Client: What is the starting design, and how does it sit on its target, a DUF4404 family protein from an Actinomycetes bacterium?

Target: MPDDLEMLLERIRALIDANAEGAGLPRREVEPTLTEGYARALELDAECLRLEHRIDRLTMEIAAGHEVPAGKLSGLLRRLHETEQRGIQLRSLLAPLRELVAKAA

Starting nanobody: QVQLVESGGGLVQAGGSLRLSCVVSGSVSSSLDGGWYRQAPGKQRELVAAILSEGIPIYVDSVKGRFTISKDNAKKTVYLQMNSLKPEDTADYFCNLGDFLYRKGDVWGQGTQVTVSS

Co-folded model of the target and the binder:
Amino acid sequence: MPDDLEMLLERIRALIDANAEGAGLPRREVEPTLTEGYARALELDAECLRLEHRIDRLTMEIAAGHEVPAGKLSGLLRRLHETEQRGIQLRSLLAPLRELVAKAA
Amino acid sequence: QVQLVESGGGLVQAGGSLRLSCVVSGSVSSSLDGGWYRQAPGKQRELVAAILSEGIPIYVDSVKGRFTISKDNAKKTVYLQMNSLKPEDTADYFCNLGDFLYRKGDVWGQGTQVTVSS
């Protein structure tokens, strides 16, 4: 799971580097990775939404005076932050990759 | 203000087809990305398909080969053609419009219910 995202980031980086060092890459060499990259980014967005809903429900339980497991809120907040940062990191590489596809057309 | 209105949902037998439409109103750039998400009862919202401003479609594995996302910039409409529908596709379907590069300006519709009977 974390390895899958890191492998994707390295693949994106490699395509960007290869294009910068040589002639433009054909669209069919770049487009599949761009598609996989945005699919992953959109999945991270959906995970953020799910985490936000869980945090909201937990916050409402606390406001209602219910006891909640120690550390659960802070754990969810950390996961949300980490997921958001992964999305930002991925998008920082997807932008130049998307430009390569636009130019290859 | 940008508003999204989904339509095309309904009750259909397994194996059937539906075409969802998401009409965009208000000032919107043609460079915006579009997407369809779904949320089944008791489940979390999940990605179904997206289409980049350049026209490149993205699908999750569970719908590849069965669903087709497209758009018509002149009509400001994003479509989801759903074929070979299964009971597992039963959900509220939501259209989303945004700039996927910057993850900003997320606009959601109210959803359209799709029910697939066995």

Consultant: All structures and binding changes here are computational predictions, unconfirmed by measurement. Numbering is sequential along each chain, not by an antibody scheme.

The binder lies against a helical face. Its CDR2 residues Leu52 and Ile58 and CDR3 residue Leu101 surround target Tyr38, while framework Leu47 and CDR3 Phe100 cover target Leu42. Binder Asp33 and Glu54 form salt bridges with target Arg98, and binder Arg103 with target Asp45.

Client: After Arg103Ser in CDR3, does predicted binding go down?

Consultant: Yes, it goes down. Arginine pairs with target Asp45 and rests against target Arg91, despite their like charges. With serine, no reliable binding arrangement emerges, which suggests this position needs reach and a positive charge. The starting design remains the running best.

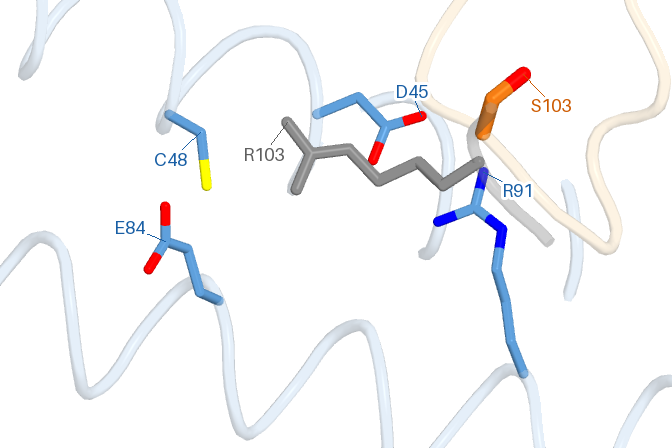
Arg103Ser near target Asp45 and Arg91, with the old side chain gray, the new one orange and target residues blue. Each close-up shows one of several predicted models, with close polar atoms joined by dashes; only those that persist from model to model count as bonds in the text.

Client: True or false: Leu32Asp/Leu52Val/Arg103Lys would boost predicted affinity.

Consultant: True, predicted affinity goes up, and this becomes the running best. Lysine keeps the salt bridge to target Asp45. Valine still meets target Tyr38 but no longer reaches Arg98, and CDR1 position 32 makes no lasting contact with either side chain. Target Arg98 trades its salt bridge with binder Asp33 for one with Asp99. This mutant alone cannot tell us which change helps.

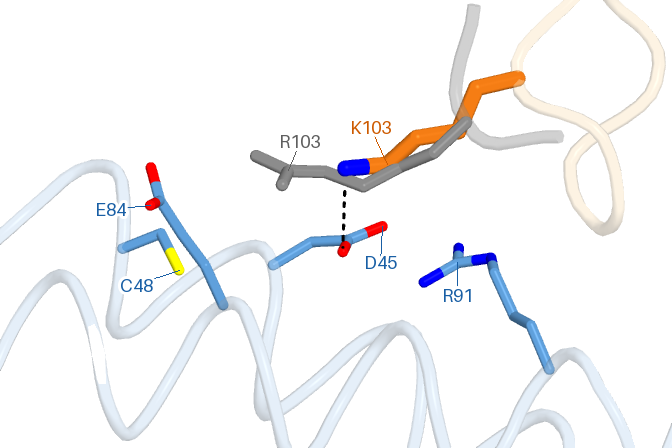
Arg103Lys with target Asp45 and Arg91.

Client: Is Asp33Ala/Leu101Phe/Tyr102Phe a predicted improvement over the running best?

Consultant: No, it's a step backward. Binder Asp33 and Tyr102 only graze the target, and their replacements have no steady contact. Phe101 keeps leucine's contacts with target Leu94, Ala95 and Arg98, but loses Tyr38 and the backbone hydrogen bond to Arg91. The ring may fit poorly, though the other changes could share the blame.

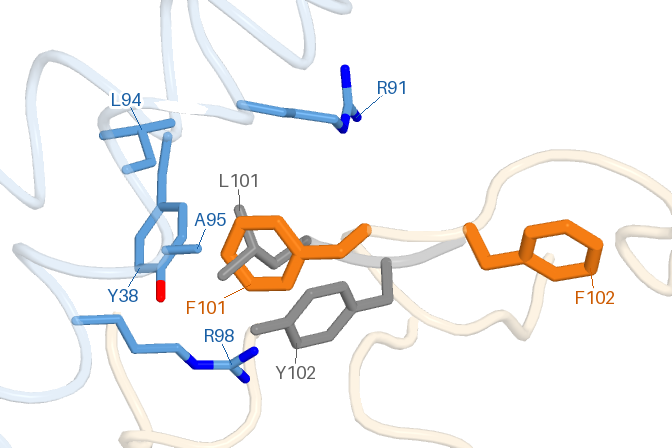
Leu101Phe and Tyr102Phe with target Tyr38, Arg91, Leu94, Ala95 and Arg98.

Client: Does Val52Leu favour or disfavour binding in the predictions?

Consultant: It disfavours it, so valine stays. Restored leucine reaches target Arg98 as well as Tyr38, and binder Asp33 regains its salt bridge. However, binder Ile56 loses target Thr35, Leu101 loses target Leu94, and Asp99 loses its salt bridge. The smaller valine probably lets neighbouring residues settle better.

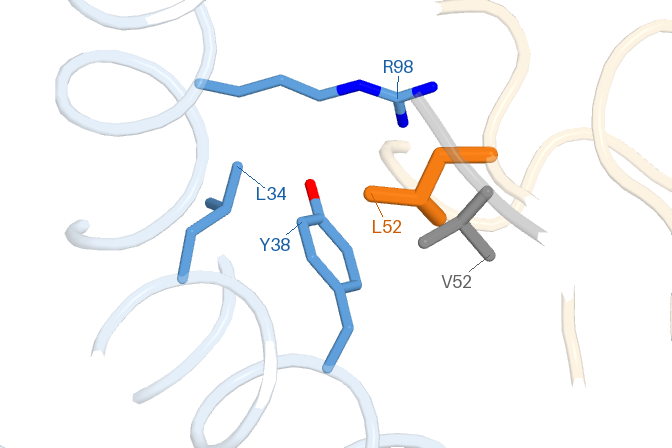
Val52Leu with target Leu34, Tyr38 and Arg98.

Client: After Phe100Tyr, is binding expected to drop?

Consultant: No, it goes up instead, and tyrosine is carried forward. Both rings lie against target Leu42, with a backbone hydrogen bond to target Arg91. The added hydroxyl has no evident partner, and binder Asp99 loses its salt bridge, so the contacts don't explain the gain.

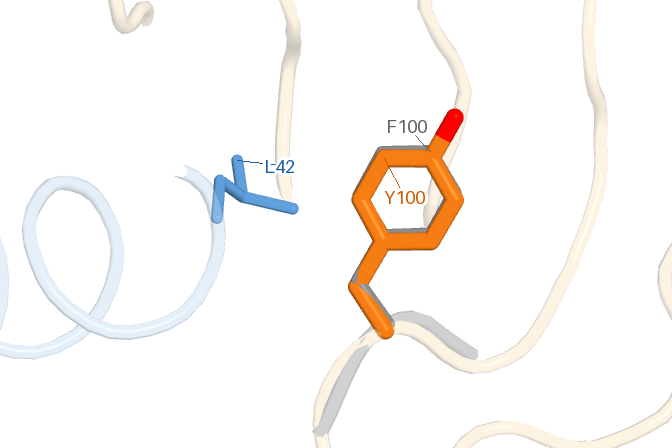
Phe100Tyr with target Leu42.

Client: True or false: Leu101Gln would raise the computed affinity.

Consultant: False; computed affinity goes down. Glutamine adds hydrogen bonds to target Tyr38 and the Arg91 backbone, but gives up leucine's packing against Leu94 and Arg98. Framework Gln44 also loses target His53. New polar bonds apparently don't make up for lost hydrophobic packing here.

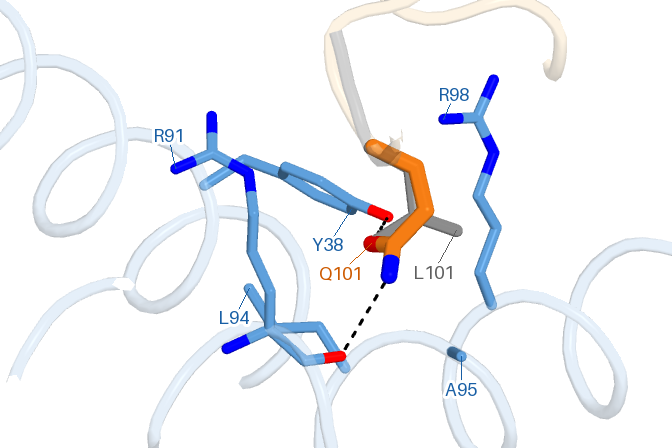
Leu101Gln with target Tyr38, Arg91, Leu94, Ala95 and Arg98.

Client: Is Ile56Ser in CDR2 predicted to improve on the running best?

Consultant: Yes, an improvement, and it is kept. Isoleucine rests on target Glu31, Leu34 and Thr35. Serine instead hydrogen-bonds to Glu31, and adds backbone hydrogen bonds with Glu31 and Thr35. Binder Ser53 and Glu54 gain backbone hydrogen bonds with target Tyr38 and Arg27, respectively. A small polar residue seems to let the loop nestle against this polar patch.

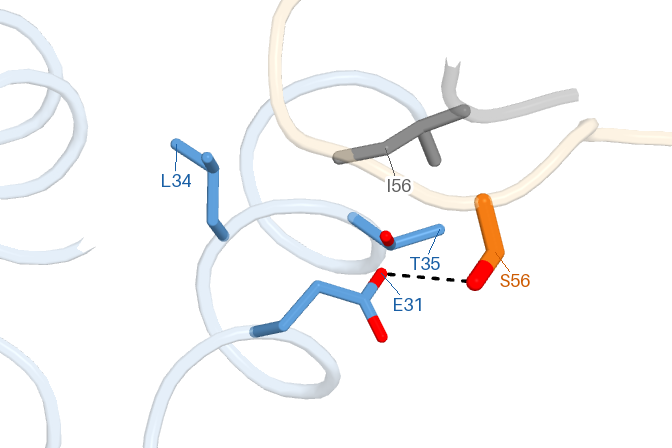
Ile56Ser with target Glu31, Leu34 and Thr35.

Client: Is Asp33Leu in CDR1 predicted to favour binding or disfavour it?

Consultant: It disfavours it strongly. Aspartate only brushes target Tyr38 in the running best, yet with leucine the complex has no dependable arrangement. So light a contact doesn't explain the loss, though a greasy side chain may be unwelcome near target Arg98.

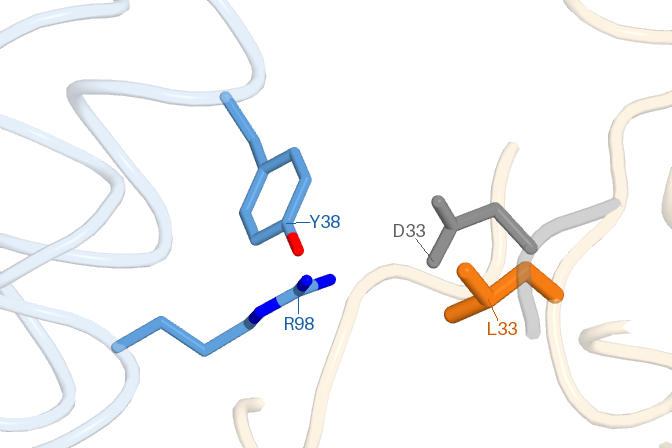
Asp33Leu overlaid on the earlier design's pose, with target Tyr38 and Arg98.

Client: And after Asp33Glu, does modelled binding fall?

Consultant: No, it stays about level, and aspartate is retained. The longer glutamate lies against target Tyr38, hydrogen-bonds to it and forms a salt bridge with Arg98. Binder Ser53 loses its backbone hydrogen bond to Tyr38, perhaps offsetting those gains. Either acid appears acceptable.

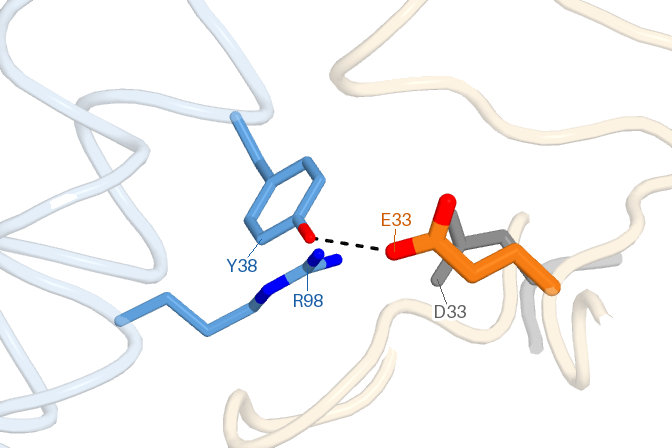
Asp33Glu with target Tyr38 and Arg98.

Client: True or false: Leu101Thr would strengthen predicted binding.

Consultant: False; predicted affinity goes down sharply. Leucine fits among target Arg91, Leu94, Ala95 and Arg98, whereas the threonine mutant finds no convincing placement. Shorter and more polar, threonine probably cannot fill that space. Like glutamine, it points to a need for hydrophobic packing.

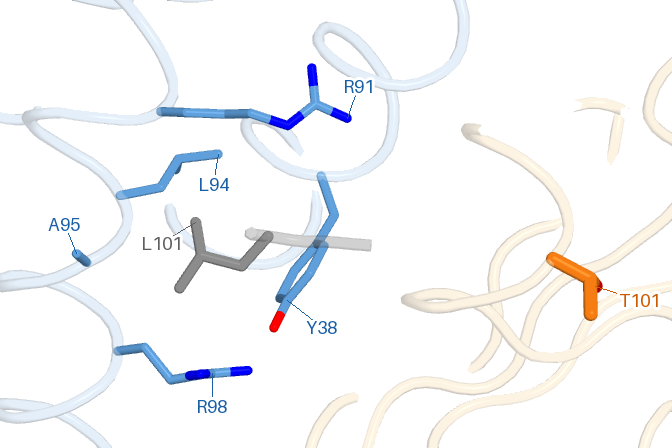
Leu101Thr overlaid on the earlier design's pose, with target Tyr38, Arg91, Leu94, Ala95 and Arg98.

Client: Is Val52Trp/Ser56Asn/Tyr100Trp expected to improve on the running best?

Consultant: No, it's a large step backward, with no trustworthy model of the complex. In the running best, binder Val52 and Tyr100 both touch target Tyr38, and Ser56 bonds to target Glu31 and Thr35. Every replacement is larger, so crowding is plausible, but this mutant doesn't single out a cause.

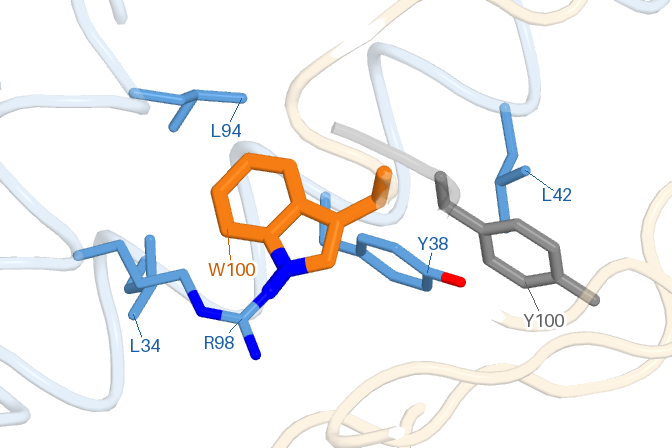
Tyr100Trp with target Leu34, Tyr38, Leu42, Leu94 and Arg98.

Client: Does Val52Trp alone favour or disfavour predicted binding?

Consultant: It disfavours it heavily. Valine's contact with target Tyr38 gives way to an uncertain placement of the whole binder. Since leucine also does worse than valine, space here is probably tight. This change could account for the preceding result by itself, leaving Ser56Asn and Tyr100Trp unjudged.

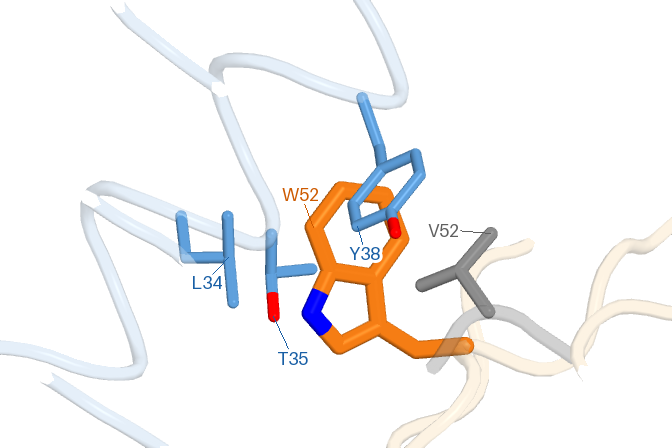
Val52Trp overlaid on the earlier design's pose, with target Leu34, Thr35 and Tyr38.

Client: After Leu101Ile, does computed binding go down?

Consultant: No, it goes up instead, giving a new running best. Isoleucine keeps the packing against target Leu94, Ala95 and Arg98 and the backbone hydrogen bond to Arg91, while shifting its side-chain contact from Arg91 to Tyr38. Binder Asp33 now hydrogen-bonds to Tyr38 and pairs with Arg98. Threonine shares isoleucine's early branch, so the benefit probably depends on shape together with hydrophobic bulk.

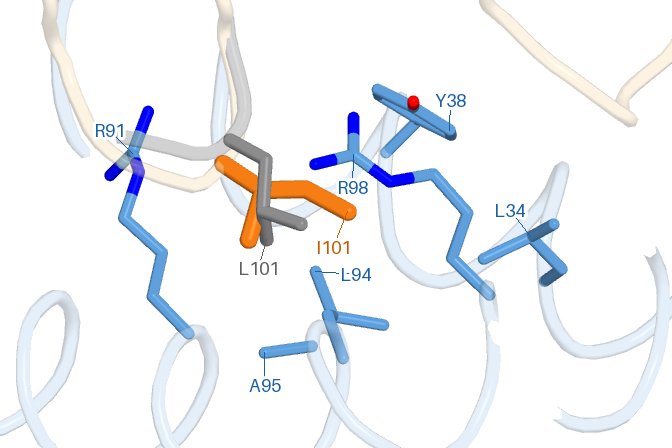
Leu101Ile with target Tyr38, Arg91, Leu94, Ala95 and Arg98.

Client: True or false: Asp33Tyr would boost modelled affinity.

Consultant: False; modelled affinity drops steeply. Tyrosine spreads across target Tyr38, Ala39 and Leu42, but forfeits aspartate's hydrogen bond to Tyr38 and salt bridge to Arg98. Binder Asp32 picks up Arg98, yet binder Ser53, Tyr100 and Ile101 lose backbone hydrogen bonds to the target. The ring seems to gain contact by unseating the other loops.

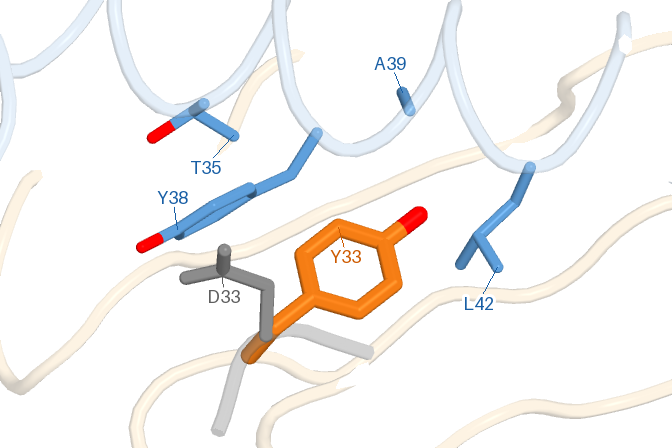
Asp33Tyr with the old binder overlaid on the new pose, showing target Thr35, Tyr38, Ala39 and Leu42.

Client: Is Tyr100Lys an improvement in the predictions?

Consultant: No, it's a major step backward. Tyrosine covers target Tyr38 and Leu42, and with lysine no credible complex emerges. A flexible, charged chain is presumably a poor cover for a surface that accepts phenylalanine or tyrosine, and nearby target arginines may repel it.

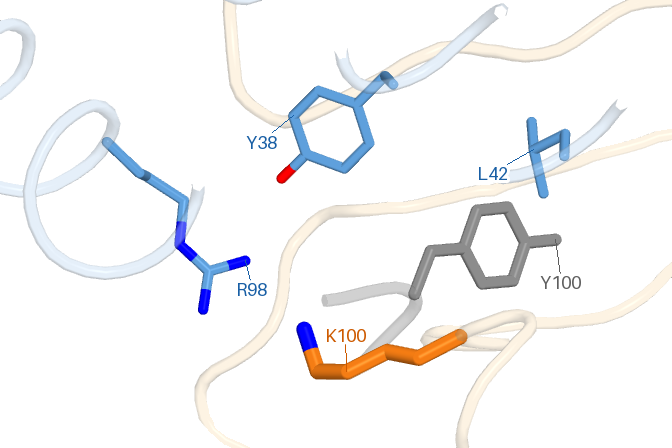
Tyr100Lys overlaid on the earlier design's pose, with target Tyr38, Leu42 and Arg98.

Client: Is Ser31Lys/Asp33Thr/Ile58Pro expected to favour binding or disfavour it?

Consultant: It disfavours it greatly. Binder Ser31 skims target Arg98, while lysine makes no stable contact. Thr33 loses aspartate's bonds to target Tyr38 and Arg98. Pro58 keeps Tyr38 but loses isoleucine's contacts with target Thr35 and Ala39, and framework Gln44 slips from target Arg50 and His53 to Leu49. Any of the changes could contribute.

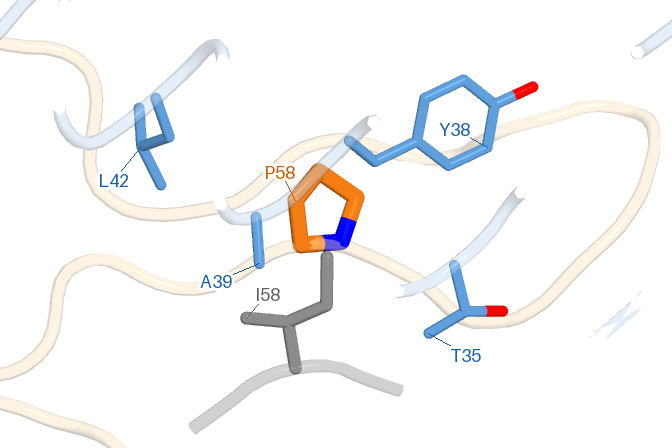
Ile58Pro with target Thr35, Tyr38, Ala39 and Leu42.

Client: After Asp99Tyr in CDR3, does predicted binding go down?

Consultant: Yes, by a large margin. Aspartate forms a salt bridge with target Arg98 in the running best. With tyrosine, the binder sits differently and the ring only grazes target Thr35 and Tyr38. Phe100Tyr loses the same bridge and still improves, so the ring's bulk may matter as well as the missing charge.

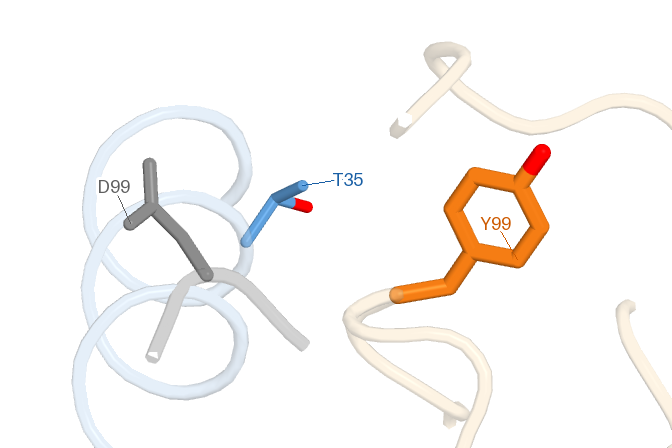
Asp99Tyr with the old binder overlaid on the new pose, showing target Thr35.

Client: Which design comes out best overall?

Consultant: The one carrying Leu32Asp/Leu52Val/Ile56Ser/Phe100Tyr/Leu101Ile/Arg103Lys. It is predicted to bind far better than the start, with a confidently modelled interface.

Final nanobody: QVQLVESGGGLVQAGGSLRLSCVVSGSVSSSDDGGWYRQAPGKQRELVAAIVSEGSPIYVDSVKGRFTISKDNAKKTVYLQMNSLKPEDTADYFCNLGDYIYKKGDVWGQGTQVTVSS

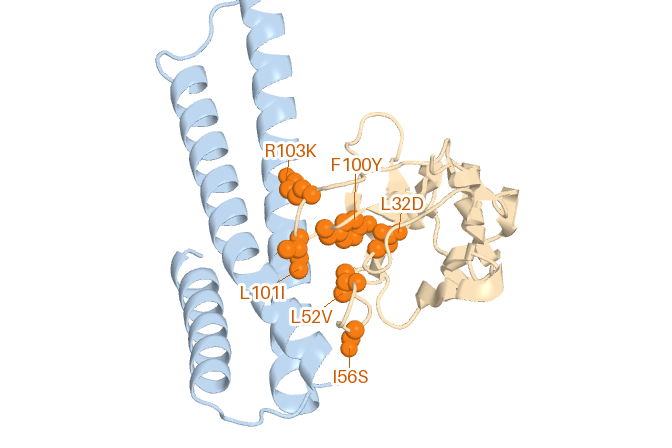
The whole final complex, with the target pale blue, the binder pale orange and side chains that differ from the start as orange spheres.

Client: So what does this target want from a binder?

Consultant: The predictions favour a close-fitting hydrophobic centre around target Tyr38, Leu42 and Leu94. On the binder, that means compact valine at 52, an aromatic ring at 100, preferably tyrosine, and an aliphatic side chain at 101, preferably isoleucine. Binder Leu47 and Ile58 complete this surface, although neither is changed on its own.

Around that centre, they favour matched polar partners: acids at binder 33 and 99 facing target Arg98, serine at 56 for target Glu31 and Thr35, and a long positive side chain at 103 for target Asp45.

They argue against anything bulkier than valine at 52, leucine or tyrosine at 33, tyrosine at 99, lysine at 100, polar residues at 101 and serine at 103. Above all, they disfavour extra contacts that come at the cost of the neighbouring loops' packing and backbone hydrogen bonds.